# Reshaping an antibody against a Streptomyces WD40 repeat protein

The target sequence, from a Streptomyces WD40 repeat domain-containing protein: MTGHTGAVRCVTFSPDGQLVASTGDDATVRFWSPVAGRPLGKPLTGHHGPVTGVSFAPNGGLLSTTGTDRTLRLWPHPAI

The starting antibody Fv: VH: QVQLKESGPGLVAPSQSLSITCTVSGFSLTYYAVNWVRQPPGKGLEWLGMIRSRGSASYNSALKSRLSISKDNSKSQVFLKMNSLHTDDTARYYCARQEINYLEYWGQGTTLTVSS VL: DIQMTQSPASLSASVGETVTITCRASGNIYNALAWYQQKQGKSPQLLVYYGNQLDDGVPSRFSGSGSGTQYSLKINSLQPEDFGSYYCQHSFLTPYTFGGGTKLEIK

Here is the predicted structure of the unmutated complex.
């Protein structure tokens, strides 16, 4: 699975295992299907600088990301 | 490559039931959700519901009692069924593939007219 | 359920002008908002996803902004091909809803 144009900083599975989220030095958050082995949708942008962490909320609904821009951002959980 | 095409009866009498089929190609229904959206003549878009890759469905709250969405993964088909039709159900009906949280690929739509 | 209030319902503008269309959600949608363009007789086409991300091939004169409950689509330097209808849609939690639409007409 490739798509980041820099180092990948963090990866994690969604709680139900249907998605992988990744973050990288390219300041993007990306989603992947582990079963299909391909990207899902388009990258998310918003952080100003590398995105260093990502976590899914246990109960669904949201995910959080952290970046070197010293922000924590909330995003809607992808629907599939 | 990715394509969706709606087909339906065109004209249906009030109080009858509707069945519209969305035939998809270029992707598997086991990986993507599909949404149904309608548009009455001269009016805006109305979300009807979706069916997820694993088969669960969600519906427009106002129409939920009359709607059913199902699919056949092996035939690459998604089905919209609506009971107890009124003339207000006259609209163009679209299916669209869910890209995470947005609809990038749409069918051309099929027109349903409900008329006595 | 989250409702989307879109304004204005219609808008007349000349080529070269800048216009802004707004959508307000009845609750926080965390940037789960898309903008669609629909030309007469055609299917809707995605312009913006996640509030401010331009879809591939969409001209840079389009921009999305906002957060929380308030979102806007801005079209700089209108072109003849920009006339048509525009819709916002939230996709935070089901049921999803569209805004009422904005008909953009040439003046």
């Amino acid at each position: 699975m490739t798509g980041h144009t820099g180092a990948v900083r963090c990866v994690t599975f969604s709680p139900d295992g249907q998605l992988v989220a990744s973050t990288g030095d390219d300041a993007t958050v990306r989603f992947w299907s582990p079963v299909a082995g391909r990207p899902l949708g388009k990258p998310l942008t918003g952080h100003h600088g590398p995105v260093t962490g990502v976590s899914f909320a246990p109960n669904g609904g949201l995910l959080s990301t952290t970046g070197t821009d010293r922000t924590l951002r909330l995003w809607p959980h992808p629907a599939i | 490559q990715v394509q969706l095409k709606e087909s339906g009866p065109g004209l249906v009498a009030p109080s009858q039931s509707l069945s519209i089929t969305c035939t998809v190609s270029g992707f598997s229904l086991t990986y993507y959700a599909v949404n149904w959206v309608r548009q009455p003549p001269g009016k805006g878009l109305e979300w009807l519901g979706m069916i997820r890759s694993r088969g669960s469905a969600s519906y427009n709250s106002a129409l939920k009692s009359r709607l059913s969405i199902s699919k056949d993964n092996s035939k690459s088909q998604v089905f919209l069924k609506m009971n107890s039709l009124h003339t207000d159900d006259t609209a163009r009906y679209y299916c669209a593939r869910q890209e995470i949280n947005y609809l990038e690929y749409w069918g051309q739509g099929t027109t349903l007219t409900v008329s006595s | 359920d989250i409702q989307m209030t879109q304004s204005p319902a219609s808008l007349s503008a000349s080529v070269g002008e800048t216009v802004t269309i707004t959508c307000r959600a009845s609750g926080n949608i965390y940037n789960a908002l898309a903008w669609y363009q629909q030309k007469q007789g055609k299917s809707p086409q995605l312009l913006v996803y996640y509030g401010n991300q331009l879809d591939d091939g969409v001209p840079s004169r389009f921009s999305g902004s906002g957060s929380g409950t308030q979102y806007s689509l801005k079209i700089n330097s209108l072109q003849p091909e920009d006339f048509g209808s525009y819709y916002c849609q939230h996709s935070f939690l089901t049921p999803y809803t569209f805004g009422g639409g904005t008909k953009l007409e040439i003046k």

The site spans the target's strand residues F31, R38, P39, L62 and L74 to P76, together with loop residues D16, Q18, V35, A36, L40 to T45, G61 and the tail from H77 to I80. Antibody residues carry H: or L: for the heavy or light chain and are numbered sequentially along each; target residues have no prefix.

Every structure here is predicted, and every effect comes from comparing those predictions, not from measurement. Each mutant is built on the running best and judged against it.

## 1. What do H:L103T and L:A32G do?

H:L103, in CDR-H3, has no lasting contact with the target, while L:A32, in CDR-L1, rests against P76. Predicted binding is stronger, and this mutant becomes the running best.

The glycine only grazes P76, and the threonine makes no steady contact. H:R54 loses its hydrogen bond to Q18, but H:N101 gains one to the H77 backbone, H:Q98 meets A79 and H:Y102 leans on K42. Removing a methyl group may let the target settle closer, though this pair cannot separate the swaps.

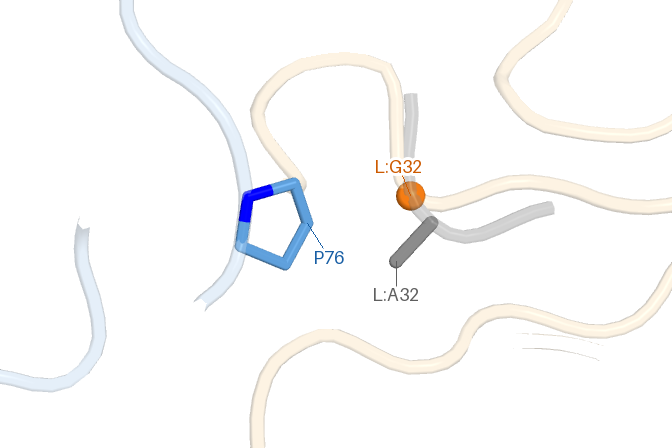
L:A32G beside P76, with the old side chain gray, the new one orange and the target blue. Each close-up shows one of several predicted models, with close polar atoms joined by dashes; the description keeps to bonds found in a majority of the models.

## 2. How does H:R54L fare alongside L:Y96G?

H:R54, in CDR-H2, lies against Q18, and L:Y96, in CDR-L3, against A79. The pair weakens predicted binding and is dropped.

Leucine still reaches Q18, and H:S53 gains hydrogen bonding to the I80 backbone, but both L:96 and H:Q98 lose touch with A79. Removing the tyrosine ring probably leaves the tail less supported, and leucine may also suit the polar Q18 loop poorly.

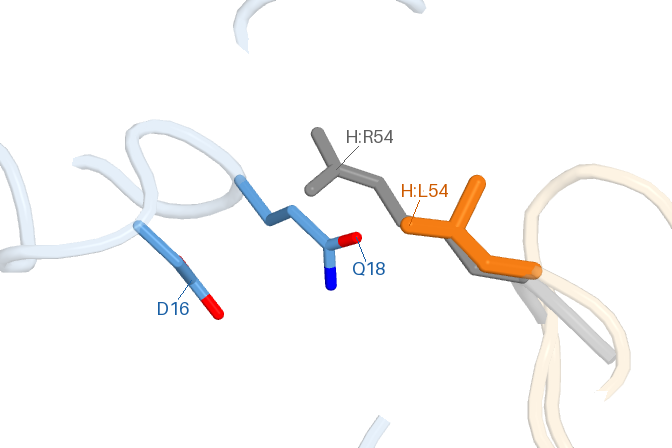
H:R54L near D16 and Q18.

## 3. What happens with H:R54S and H:N101P?

H:R54 touches Q18, while H:N101, in CDR-H3, hydrogen-bonds to the H77 backbone. Predicted binding comes out weaker, so neither swap stays.

Neither new residue holds a contact, and A79 loses its backbone hydrogen bond with H:I100 and its packing with H:Q98 and L:Y96. Proline cannot donate a hydrogen bond and restricts the backbone, so it may distort the loop, though the serine could share the blame.

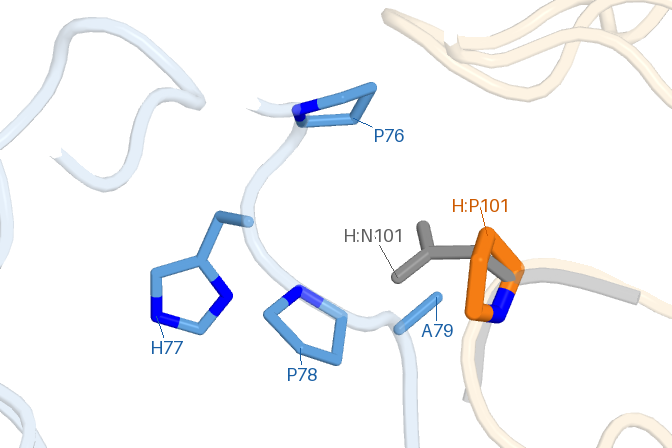
H:N101P beside P76, H77, P78 and A79.

## 4. What follows from L:Y49H and L:S91T?

The framework residue L:Y49 lies against K42 and hydrogen-bonds to the P43 backbone; L:S91, in CDR-L3, skims P76. Predicted binding is about the same, and the running best stands.

Histidine keeps the K42 contact without the hydrogen bond, and threonine still only skims P76. The H:Y102–K42 and L:Y50–P76 packing also lapses. A smaller ring seems adequate beside the lysine.

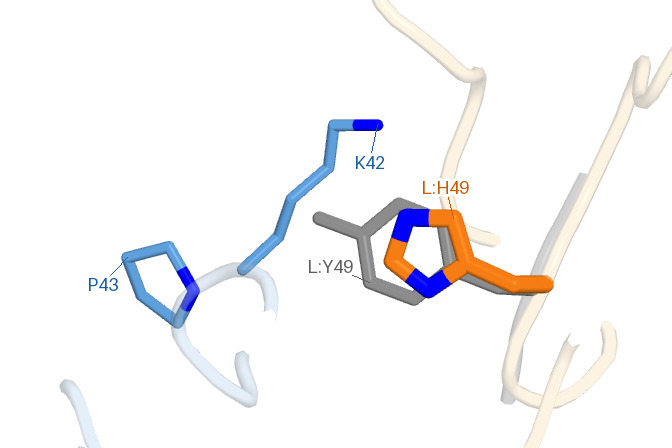
L:Y49H next to K42 and P43.

## 5. What does L:G32A do alone?

This swap restores the starting alanine where glycine grazes P76, leaving H:T103 in place. Predicted binding is far weaker, and the glycine is kept.

Alanine presses on P76 again, while L:Y30 loses W75 and P76, and H:Q98 loses A79. New contacts with I80 do not compensate. The methyl group seems to hold the target away from its neighbors, which points to glycine as the useful swap in mutant 1.

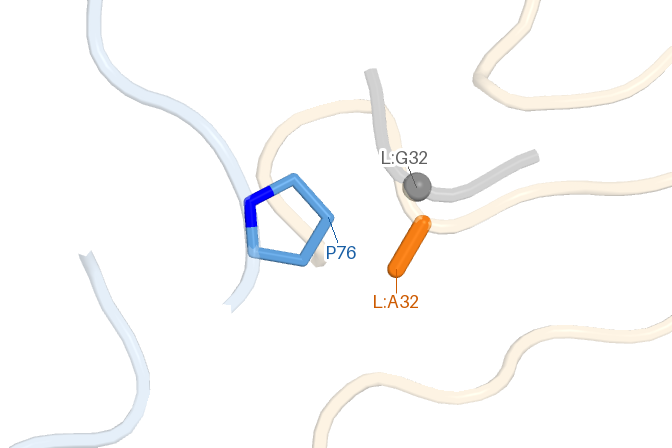
L:G32A beside P76.

## 6. What about L:Y30N with L:G32D?

In CDR-L1, L:Y30 spreads across L62, L74, W75 and P76, and L:G32 sits at the edge of P76. Predicted binding falls a long way, and the mutant is discarded.

The complex cannot be modelled with confidence, so no new contacts can be read. Plausibly, asparagine covers the hydrophobic patch poorly, and aspartate puts bulk and charge where even alanine is unwelcome.

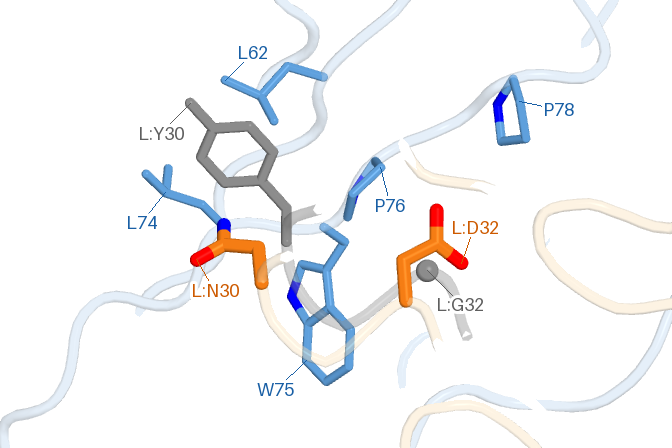
L:Y30N and L:G32D with L62, L74, W75, P76 and P78.

## 7. Where do H:R52Q and H:E99L lead?

H:R52, in CDR-H2, lies along I80, and H:E99, in CDR-H3, just brushes G41. The result is weaker predicted binding, so both are left behind.

Leucine now sits against G41, but glutamine hardly reaches I80. H:A33 and H:S53 pick up I80, while packing at A79 and between L:Y50 and P76 is lost. Arginine's long side chain may cradle the tail better, though either swap could cause the shift.

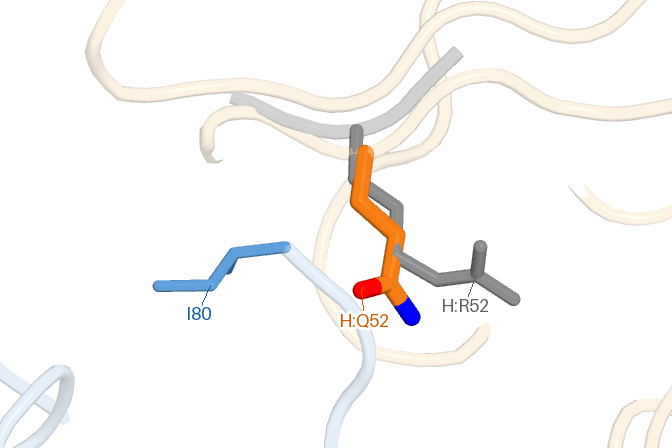
H:R52Q beside I80.

## 8. What comes of L:Y50W and L:N52S?

Both are in CDR-L2, where L:Y50 contacts L44, W75 and P76, and L:N52 has no regular partner. Predicted binding strengthens, making this the running best.

Tryptophan meets the same residues, and serine stays clear of the target. L:Q53 adds a hydrogen bond to the P43 backbone, and H:A33 meets I80. The broader ring probably fills this hydrophobic surface better, although it is not tested without the serine.

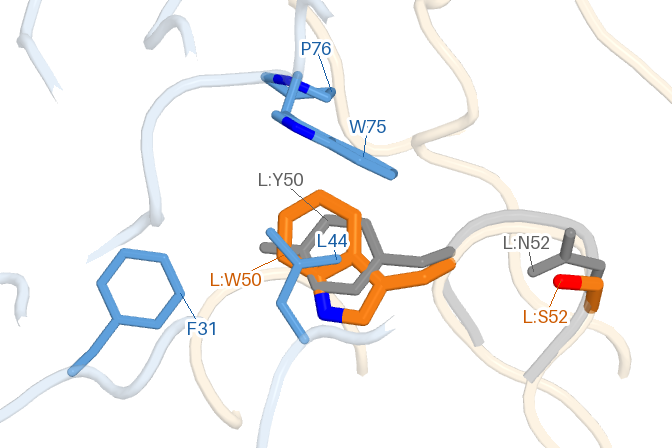
L:Y50W and L:N52S with F31, L44, W75 and P76.

## 9. How do H:S53F and H:Y102F fare?

H:S53, in CDR-H2, hydrogen-bonds to Q18 and touches I80. H:Y102, in CDR-H3, leans on K42 and hydrogen-bonds to its backbone. Predicted binding is much weaker, and neither swap is kept.

H:F53 lies against Q18 and I80 and forms a backbone hydrogen bond with I80, but H:F102 loses hold of the target. A hydrogen bond from H:R54 to the D16 backbone also goes. Each swap removes a hydroxyl, and added hydrophobic contact apparently cannot replace the lost polar links.

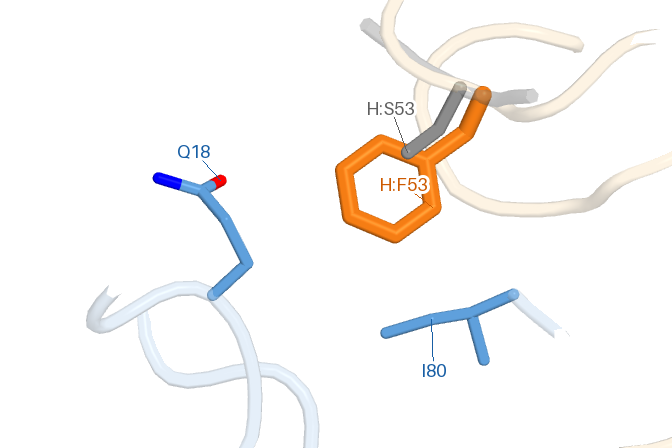
H:S53F between Q18 and I80.

## 10. What do H:S53Y and H:E104Q do together?

H:S53 again starts out touching Q18 and I80, while H:E104, in CDR-H3, forms a salt bridge with K42. Here predicted binding drops sharply, leaving the running best unchanged.

Tyrosine contacts and hydrogen-bonds to both of serine's partners, but the neutral glutamine scarcely meets K42. The lost salt bridge is a likely cost. The H:R54–D16 bond disappears too, as with phenylalanine, so a ring at H:53 may disturb its neighbor.

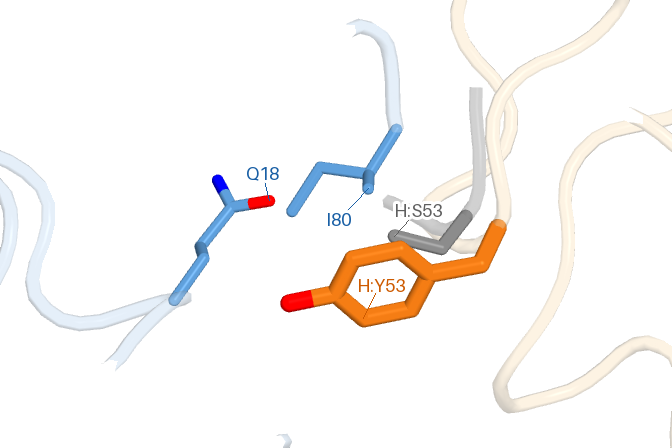
H:S53Y with Q18 and I80.

## 11. What is the effect of H:I100G?

H:I100, in CDR-H3, nestles against F31, L40 and P78, and its backbone hydrogen-bonds to that of A79. Predicted binding is stronger, and the mutant takes over as the running best.

Glycine gives up the packing but keeps the backbone bond. H:N101 moves its hydrogen bond from the H77 backbone to that of P76 and rests on P78, while H:M50 replaces H:Q98 against A79. The extra room or flexibility probably lets the loop fit the tail more closely.

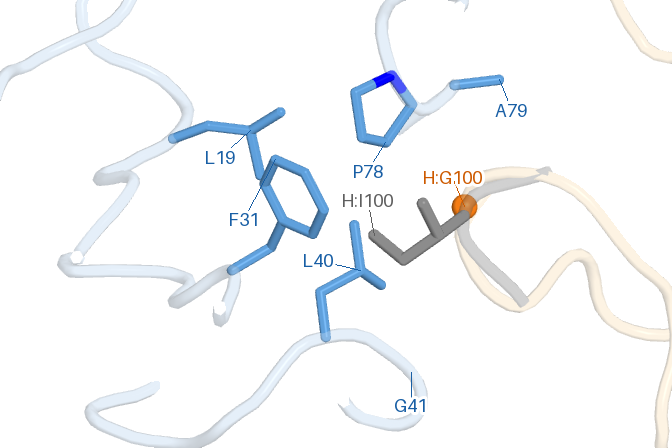
H:I100G among L19, F31, L40, G41, P78 and A79.

## 12. What happens with H:Y102H and L:Q53S?

H:Y102 hydrogen-bonds to the K42 backbone. L:Q53, in CDR-L2, lies over L44 and T45, hydrogen-bonding to the P43 and T45 backbones and the T45 side chain. The pair leaves predicted binding far weaker and is set aside.

Histidine touches K42 without the hydrogen bond, and serine keeps only the bond to the T45 side chain. L:Y49 picks up the P43 backbone, but H:N101 loses that of P76. Both replacements may be too short to reach the backbone groups their predecessors held.

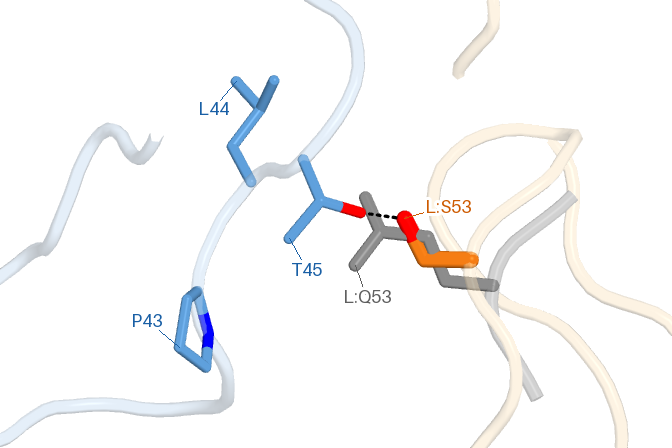
L:Q53S beside P43, L44 and T45.

## 13. What does H:S53T do?

H:S53 now hydrogen-bonds to Q18 and, backbone to backbone, to I80. There is little change in predicted binding, so serine stays.

Threonine keeps the backbone bond and leans on I80, while H:R54 takes over hydrogen bonding to Q18. The exchange looks roughly even, suggesting room for a small branched side chain.

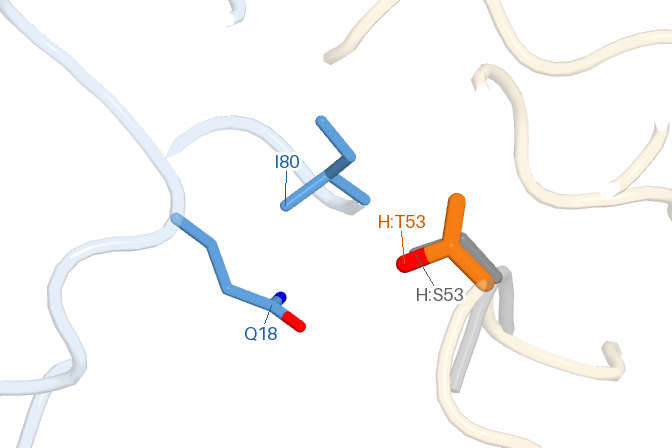
H:S53T near Q18 and I80.

## 14. How does H:Y32N fare?

H:Y32, in CDR-H1, rests against L40. Predicted binding holds about level, and the swap is not carried forward.

Asparagine only brushes R38 and L40, and H:R97 comes near the similarly charged R38. The contacts do not explain why this costs nothing evident; the ring may simply contribute little.

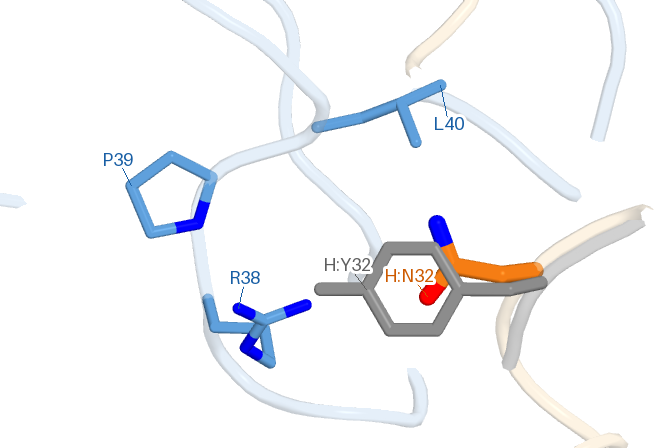
H:Y32N near R38, P39 and L40.

## 15. What follows from H:N101R?

H:N101 hydrogen-bonds to the P76 backbone and sits against P78. With arginine, predicted binding is far weaker, so asparagine remains.

Arginine touches both prolines but loses the hydrogen bond. Farther away, the H:M50–A79, H:S53–Q18 and H:R54–D16 contacts go. The long, charged side chain probably displaces the target, and like proline earlier, it fails to reproduce asparagine's bond to the backbone.

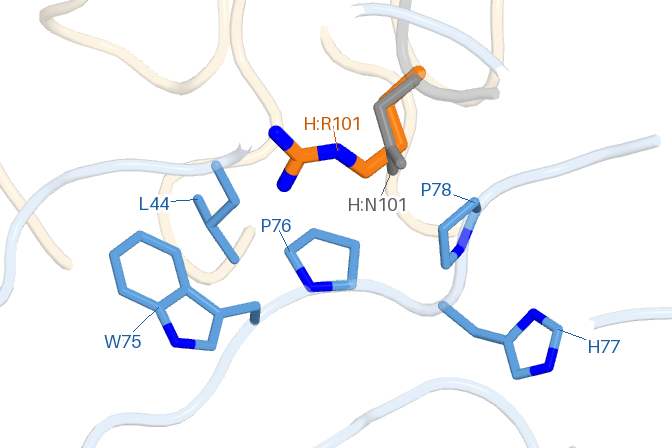
H:N101R with L44, W75, P76, H77 and P78.

## 16. What comes of L:Y49T and L:S91Y?

L:Y49 lies against K42, and L:S91 skims P76. Predicted binding weakens, and the running best is retained.

Threonine loses K42, while the new tyrosine gets no better hold on P76. H:M50, H:S53 and H:R54 lose their links to A79, Q18 and D16 respectively, as new hydrogen bonds form to Q18, H77 and A79. Given the neutral result with histidine, L:49 may prefer a ring, but bulk at L:91 could equally be responsible.

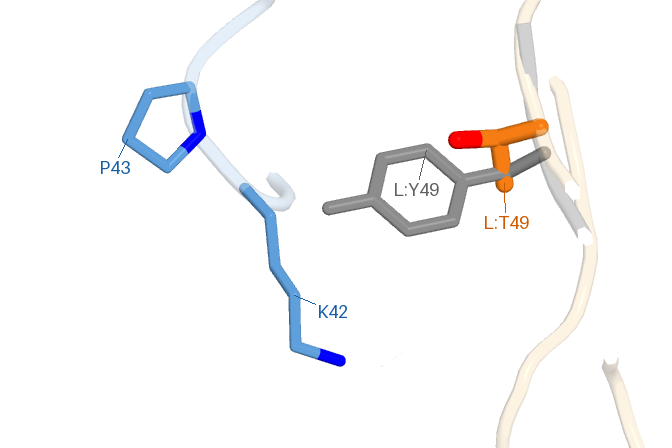
L:Y49T beside K42 and P43.

## What does this target want from a binder?

The best design overall is mutant 11, which carries H:I100G, H:L103T, L:A32G, L:Y50W and L:N52S. Its modelled interface is confident, and its predicted binding is far stronger than the starting antibody's.

Its sequence: VH: QVQLKESGPGLVAPSQSLSITCTVSGFSLTYYAVNWVRQPPGKGLEWLGMIRSRGSASYNSALKSRLSISKDNSKSQVFLKMNSLHTDDTARYYCARQEGNYTEYWGQGTTLTVSS VL: DIQMTQSPASLSASVGETVTITCRASGNIYNGLAWYQQKQGKSPQLLVYWGSQLDDGVPSRFSGSGSGTQYSLKINSLQPEDFGSYYCQHSFLTPYTFGGGTKLEIK

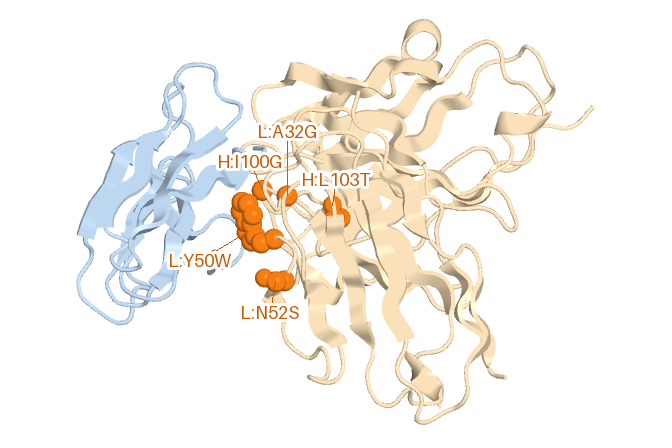
The whole final complex, with the target pale blue, the binder pale orange and side chains that differ from the start as orange spheres.

The predictions favor room around P76 to A79. The clearest evidence comes from single swaps: glycine at L:32 and H:100, and asparagine at H:101, where it hydrogen-bonds to the target's backbone.

Evidence from paired swaps is less certain. It favors broad aromatics on the hydrophobic surface, with L:Y30 over L62 and L74 to P76, and L:W50 over L44, W75 and P76. Along K42 to T45, it favors polar side chains with enough reach, H:Y102 and L:Q53, plus a ring at L:49. It also favors an acid at H:104, which joins L:D55 and L:D56 around K42. Near Q18 and the tail, it supports keeping H:R52, H:R54 and L:Y96.

H:53 accepts serine or threonine, and H:32 tolerates asparagine. The predictions argue against added bulk at L:32, arginine at H:101 and, more tentatively, proline at H:101 or rings at H:53. Above all, they discourage trading backbone hydrogen bonds or the K42 salt bridge for extra packing.